The target was an aegerolysin type hemolysin from Sordariomycetidae.

Target sequence: MTTATIAHGSVGEAASRSVTILVANFTDDQLELDKESTHLWRGAWGQDTTTPTVIKPGGSVLWRCRSYSVGQGIEGSVTYHFAGEIPHDKARFTWKSRVFGPNKYDAVTSRKECKIAVEGGGGLHALVAFIVATRESG

Starting binder: DITPSEFAKIPLDAIEKANKSRGVTYYWYNLSKAYVKALIEALKKSKKIKRFKIESYKNGKKIGEEEYVNPLN

This is the structural model for those sequences.
């Protein structure tokens, strides 16, 4: 049996909370993972999940974080570069599932013609979508 | 953990709000068959999505691909 085939987290270690993160890249530019920018200060990565190295134009990616300790939250962050001319614009995504209070999410980008919408993300087992898109001029 | 049905609602809502004019290609990492199936069924019912492709990955390697085209969009 390989480490790549563990039953989805339910055998003897049910997660007390989880956050599933989806990033949708609805721009014309590829997003590329900033090396060493992937952080998970609280919680653990879900089985067989990782922050992808590339998010193609028009594509979406997904990863999952969990906590197995009652009373411990989840907190992490990742940064991507927009492909193209240097200096690269960046987009950073931050997710927090706290023991007390509402979940918190932050998404910032240096690319002025883009915006990032945040959808969902409530609850103990949350799914949050970060949608990166070009601003509409009207 | 959320159910496959609950999962499928969130991506569709977000996509419909953010994108008005594109065929959309989806790349999903480490998503179980039940979650992918629920998403596919929800996307097929959307009148705003003309086509979509789902590429599935495990451990960084592509393990599957399905493409759908809505003939009425």
């Amino acid at each position: 049996m390989t480490t790549a085939t563990i039953a989805h987290g339910s055998v003897g270690e049910a997660a007390s909370r989880s956050v599933t993160i989806l990033v949708a890249n609805f721009t014309d530019d590829q997003l590329e993972l900033d090396k060493e920018s992937t952080h998970l200060w609280r919680g653990a990565w879900g089985q067989d999940t990782t922050t992808p190295t590339v998010i193609k134009p028009g594509g979406s990616v997904l990863w999952r974080c969990r906590s197995y300790s009652v009373g411990q939250g989840i907190e992490g962050s990742v940064t991507y570069h927009f492909a193209g001319e240097i200096p690269h614009d960046k987009a950073r995504f931050t997710w927090k599932s706290r023991v007390f209070g509402p979940n918190k999410y932050d998404a910032v980008t240096s690319r002025k013609e883009c915006k990032i919408a945040v959808e969902g993300g409530g609850g103990l087992h949350a799914l949050v979508a970060f949608i990166v898109a070009t601003r509409e001029s009207g | 953990d959320i159910t496959p049905s609950e999962f499928a609602k969130i991506p569709l809502d977000a996509i419909e709000k953010a994108n008005k004019s594109r065929g959309v290609t989806y790349y999903w990492y480490n998503l179980s068959k039940a979650y992918v199936k629920a998403l596919i069924e929800a996307l097929k019912k959307s009148k705003k999505i003309k086509r979509f492709k789902i590429e599935s990955y495990k451990n960084g390697k592509k393990i599957g691909e399905e493409e759908y085209v809505n003939p009425l969009n």

All structures and binding changes here were computed by a model assessing predicted interfaces, not measured.

## P11A/Y26F/N30F

The bottom line on P11A/Y26F/N30F was improved predicted binding, and it became the template, the design to build on. Binder N30 had hydrogen-bonded to the backbone of target D48, whereas F30 lay against target T49 and R64. Binder F26 sat closer to target S60 than the tyrosine had, and A11, in the first helix, gave up proline's contact with target L22. Added nonpolar contact may have helped, but no substitution was isolated.

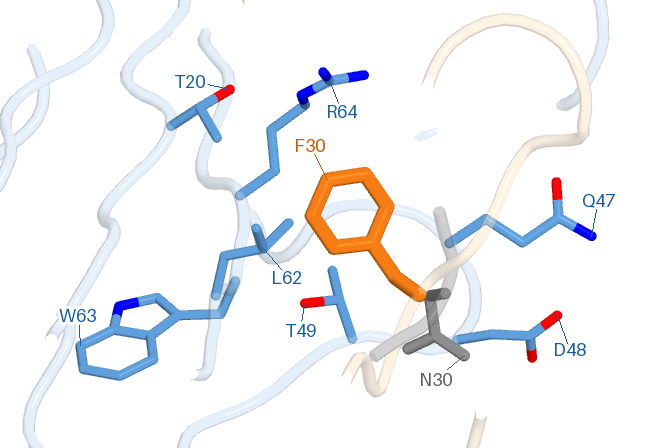
Binder N30F near target D48, T49 and R64, with the old side chain gray, the new one orange and target residues blue. Only one of the repeated predictions is pictured each time, with dashes for its possible hydrogen bonds; only those that persist from model to model count as bonds in the text.

## Y27D

The Y27D mutant's estimated affinity was far below the template's. Y27, in the binder's first strand, had rested against target K56 and G59 while pairing its backbone with target S60. With aspartate, the model could not place the binder reliably, perhaps because aspartate suits strands poorly.

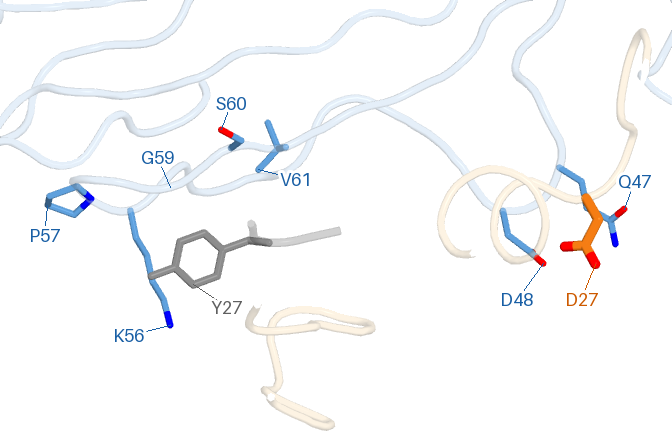
Y27D overlaid on the template's pose, near target K56, G59 and S60.

## N19K/V24I/Y27A

Next came N19K/V24I/Y27A, which left predicted binding essentially unaffected and was not kept. Binder K19 lost asparagine's contact with target F26, while I24 maintained valine's. A27 shed the ring's contacts but still paired with target S60. This suggested that the backbone mattered more than the ring at position 27, although the other substitutions could have compensated.

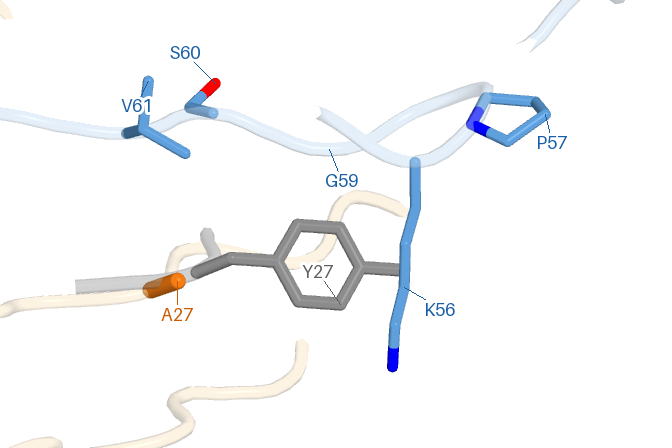
Y27A near target K56, G59 and S60.

## D1E

Predicted affinity for D1E went down. The binder's N-terminal aspartate had formed salt bridges with target R64 and R66 and a backbone hydrogen bond to target H125. Glutamate preserved the salt bridges but lost that bond and the close fit against R64. Charge alone was apparently insufficient, and length mattered too.

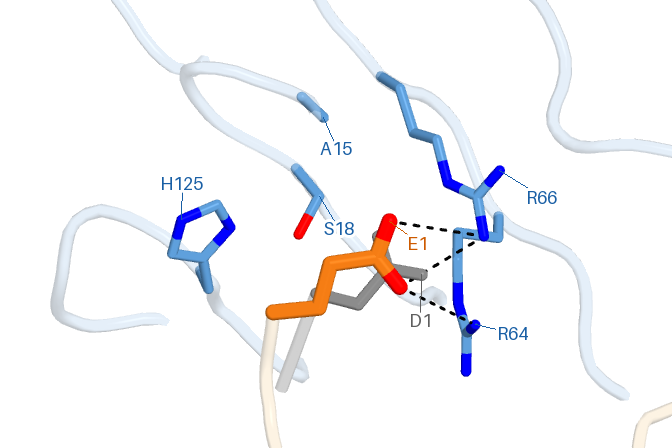
D1E beside target R64, R66 and H125.

## D1T

For D1T, the verdict was much poorer predicted binding. Threonine had no charge to offer target R64 and R66, and no dependable binding arrangement emerged. The milder loss with glutamate pointed to those salt bridges as an anchor.

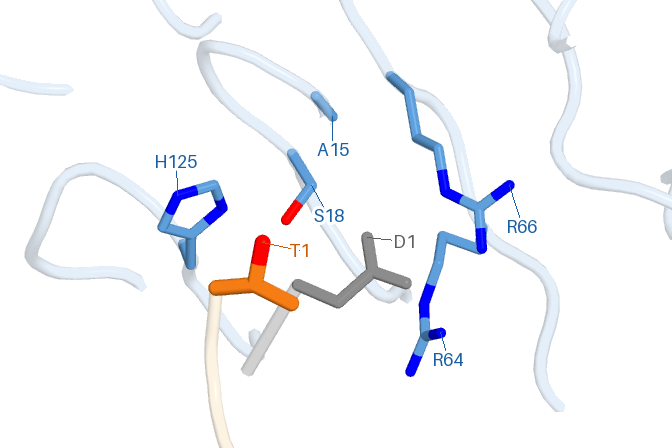
D1T overlaid on the template's pose, near target R64, R66 and H125.

## D1G

With D1G, estimated affinity fell far short of the template's. Glycine removed the side chain facing the target's arginines, leaving the binder's position uncertain. Since a tiny neutral residue fared like a branched one, the missing carboxylate was the likely common cause.

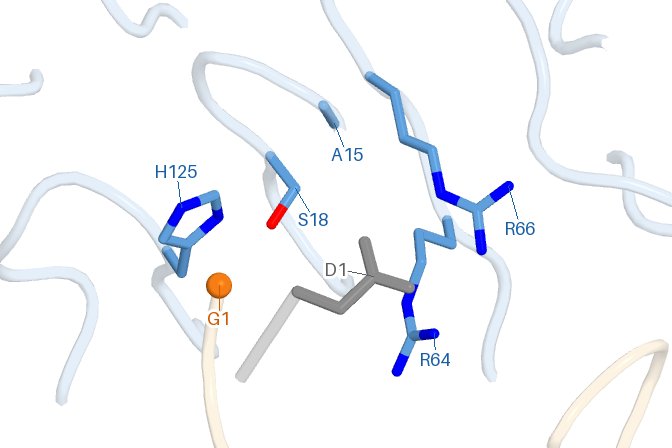
D1G superimposed on the template's pose, with target R64, R66 and H125.

## Y35Q

We turn to Y35Q, which sharply diminished predicted binding. From the binder's second helix, Y35 had hydrogen-bonded to target R64; the mutant had no trustworthy placement. Glutamine can also form hydrogen bonds, so the tyrosine's reach, or its ring's support of the binder's fold, may have been what counted.

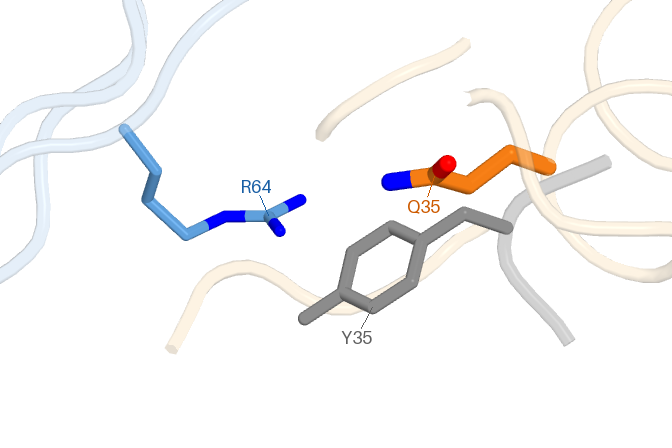
Y35Q with target R64.

## I2Q

Computed affinity for I2Q dropped. I2, in the binder's N-terminal loop, had nestled against target L127, and with glutamine the complex was no longer modelled convincingly. A polar amide was presumably a poor partner for that leucine.

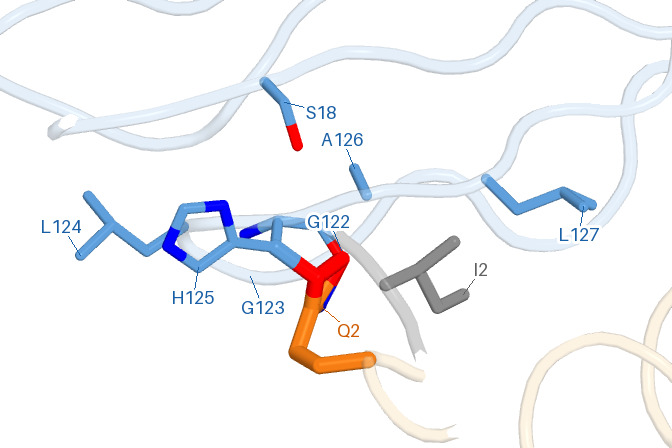
I2Q near target H125, A126 and L127.

## I10V/Y27D/E55Q

The net result of I10V/Y27D/E55Q was poorer predicted binding. Binder V10 still met target L127, but D27 only grazed target S60, without the backbone pairing, and Q55, in the second strand, lost glutamate's salt bridge to target K56. Y27D was the natural suspect, though the contacts did not explain why it cost less here than alone.

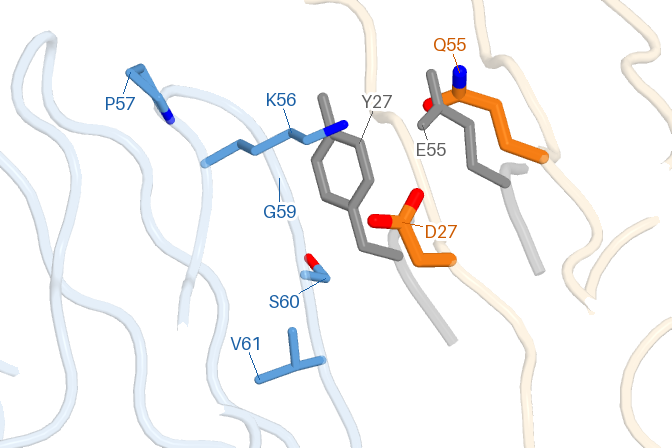
Y27D and E55Q near target K56, G59 and S60.

## A18V/N19P/G23D

The A18V/N19P/G23D mutant's affinity was estimated above the template's, and it took over that role. In the loop after the binder's first helix, V18 retained contact with target F26 but not I131, and P19 left that phenylalanine to brush target E136. Position 23 had no lasting contact before or after. Nearby, binder A14, K17 and S21 gained contacts with target I131, E119 and F26, respectively. Proline may have stiffened the loop helpfully, but the credit belonged to the set.

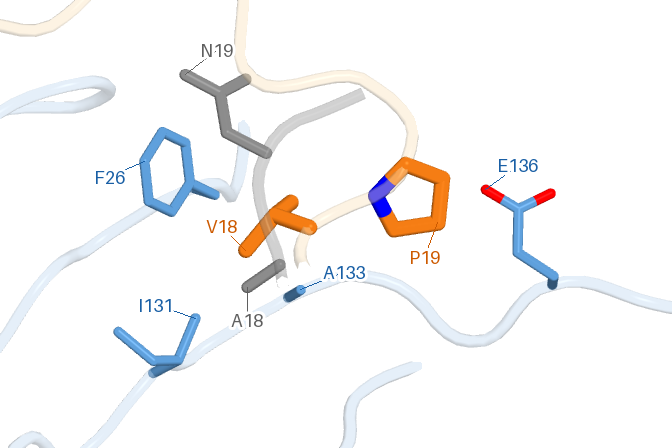
A18V and N19P near target F26, I131 and E136.

## F7L

Then came F7L, which enhanced predicted binding and was carried forward. In the binder's first helix, phenylalanine had touched target L62 and L127; leucine touched only L127, while binder F30 picked up contact with target T49. The smaller hydrophobic side chain may have let its neighbours settle better.

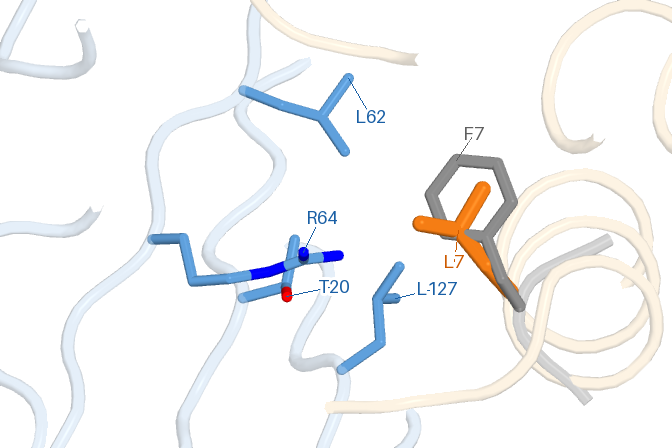
F7L among target T20, L62, R64 and L127.

## Y27R/F30R/Y35I

Predicted affinity for Y27R/F30R/Y35I fell steeply, and the binder could not be positioned with confidence. Binder Y27 had lain along target K56, G59 and V61, F30 had covered target T49, L62, W63 and R64, and Y35 had hydrogen-bonded to R64. Arginines near target K56 and R64 plausibly brought repulsion, but all these aromatic rings disappeared together, so the blame could not be divided.

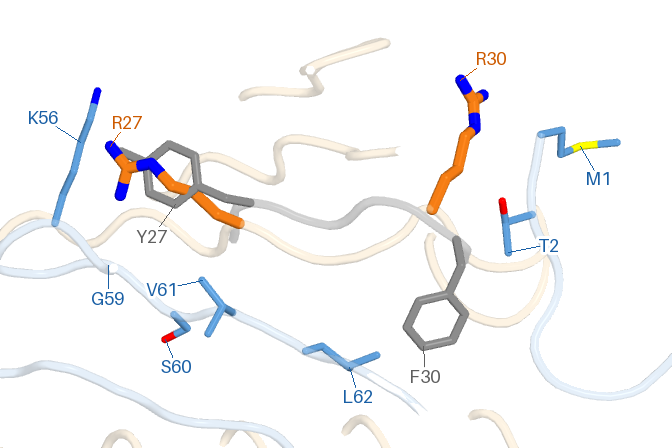
Y27R and F30R with target K56, G59, S60, V61 and L62.

## V24G

The upshot of V24G was far poorer predicted binding. Valine, in the binder's first strand, had leaned against target F26, and glycine yielded no reliable complex. It probably both uncovered that ring and loosened the strand, whereas isoleucine had preserved the contact earlier.

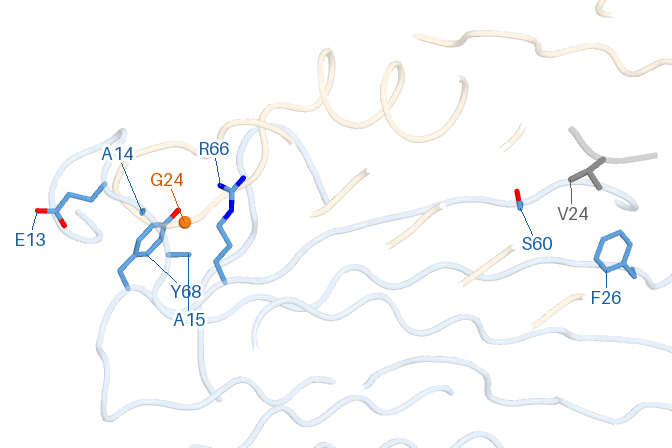
V24G overlaid on the template's pose, with target F26 and S60.

## W28V

For W28V, estimated affinity was far above the template's, making it the new template. The tryptophan in the binder's first strand had contacted target L62. Valine made no persistent target contact, although binder Y29 gained one with target P52. The contacts hardly explained so large a gain; perhaps valine favored the strand shape or relieved crowding.

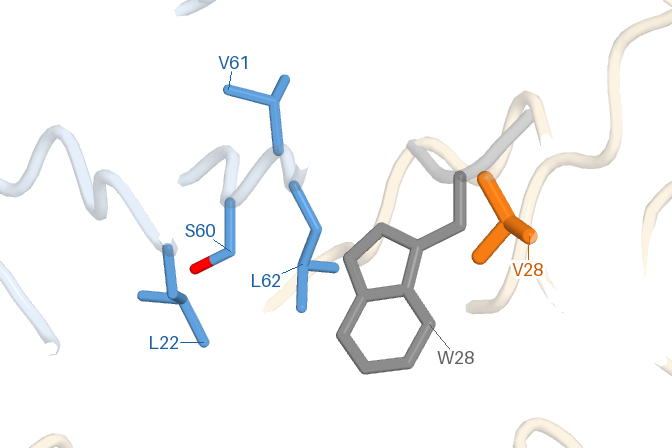
W28V near target L22, S60, V61 and L62.

## I15N

Now to I15N, which greatly diminished predicted binding. Isoleucine in the binder's first helix had pressed against target F26, and with asparagine no clear binding mode remained. A polar residue with little liking for helices was probably ill suited to this hydrophobic spot.

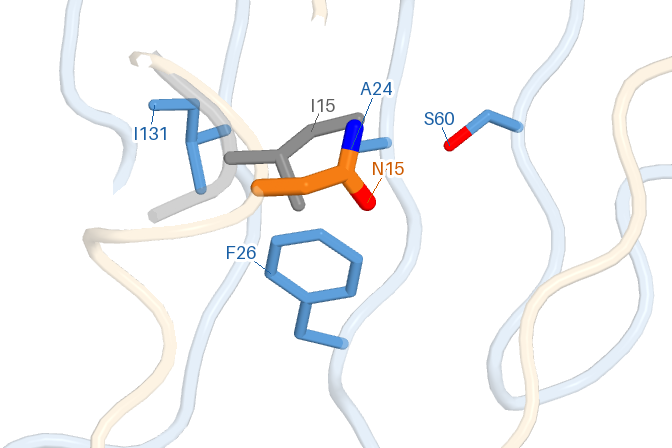
I15N near target A24, F26 and I131.

## D23S

Predicted affinity for D23S stayed about the same, and the template stood. Binder D23 had only skimmed target F26 and G58, and serine still skimmed F26. The charge at this peripheral position seemed dispensable.

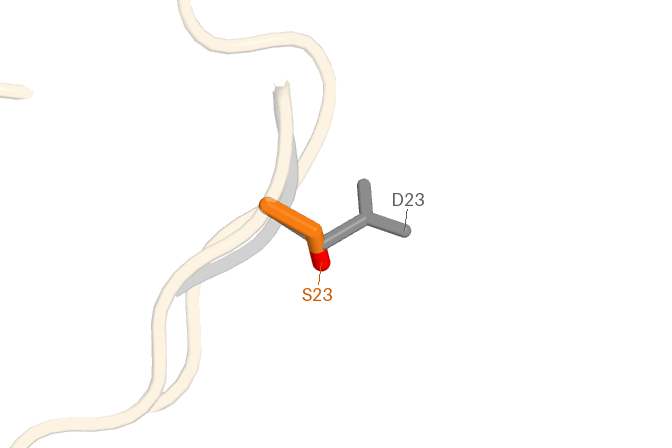
D23S, with no target residue close enough to be drawn.

## L7N/A11V/A14Y

The bottom line on L7N/A11V/A14Y was much poorer predicted binding, with no credible placement. Along the binder's first helix, L7 had met target L127, A11 had lightly touched target L22 and L127, and A14 had fitted against target E119 and I131. Polarity at position 7 or added bulk at 11 and 14 could each have spoiled that fit.

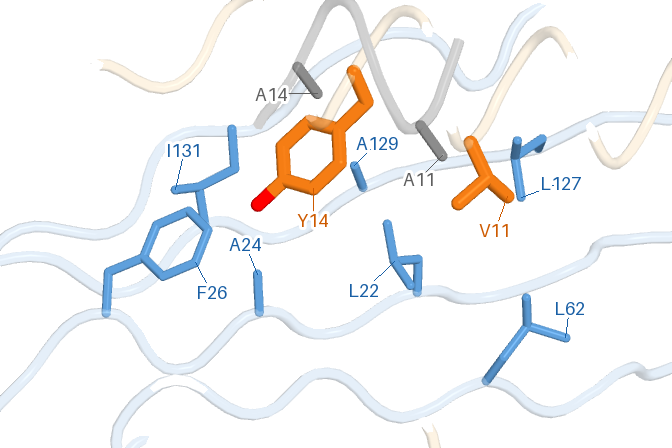
A11V and A14Y near target L22, L127 and I131.

## F26S

The F26S mutant's estimated affinity was far lower than the template's. The binder's F26 had rested on target S60, and serine left the complex poorly defined. Tyrosine and phenylalanine had both been accommodated, so a large ring probably supported this strand at the interface.

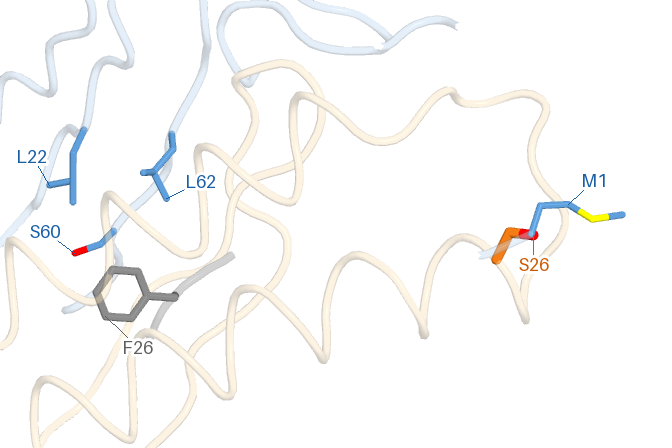
Binder F26S overlaid on the template's pose, near target L22, S60 and L62.

## What the predictions favored

The best design overall carried F7L/P11A/A18V/N19P/G23D/Y26F/W28V/N30F. It had a confidently modelled interface and far better predicted binding than the start.

Final binder: DITPSELAKIALDAIEKVPKSRDVTFYVYFLSKAYVKALIEALKKSKKIKRFKIESYKNGKKIGEEEYVNPLN

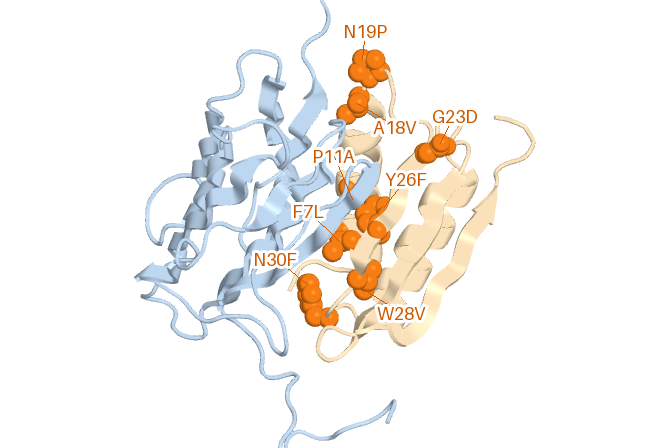
The whole final complex, with the target pale blue, the binder pale orange and side chains changed from the start as orange spheres.

The predictions favored aspartate at binder position 1, facing target R64 and R66, and aliphatic side chains at 2, 7 and 10 against target L127. Target F26 was best served by hydrophobic partners, particularly binder I15 and V24. Small alanines at 11 and 14 accompanied this fit, as did a salt bridge from binder K17 to target E119.

The binder's first strand paired its backbone with target G58 and S60 through T25 and Y27, with an aromatic ring favored at 26 and valine strongly preferred to tryptophan at 28. Beyond it, binder F30 covered the target's T49 and L62 to R64 patch, and tyrosine outperformed glutamine at 35.

The computed results argued against a neutral residue at binder position 1, polar replacements at 2, 15 or 26, glycine at 24 and aspartate at 27. More tentatively, they discouraged arginines at 27 and 30, and polarity or extra bulk on the first helix's contact face.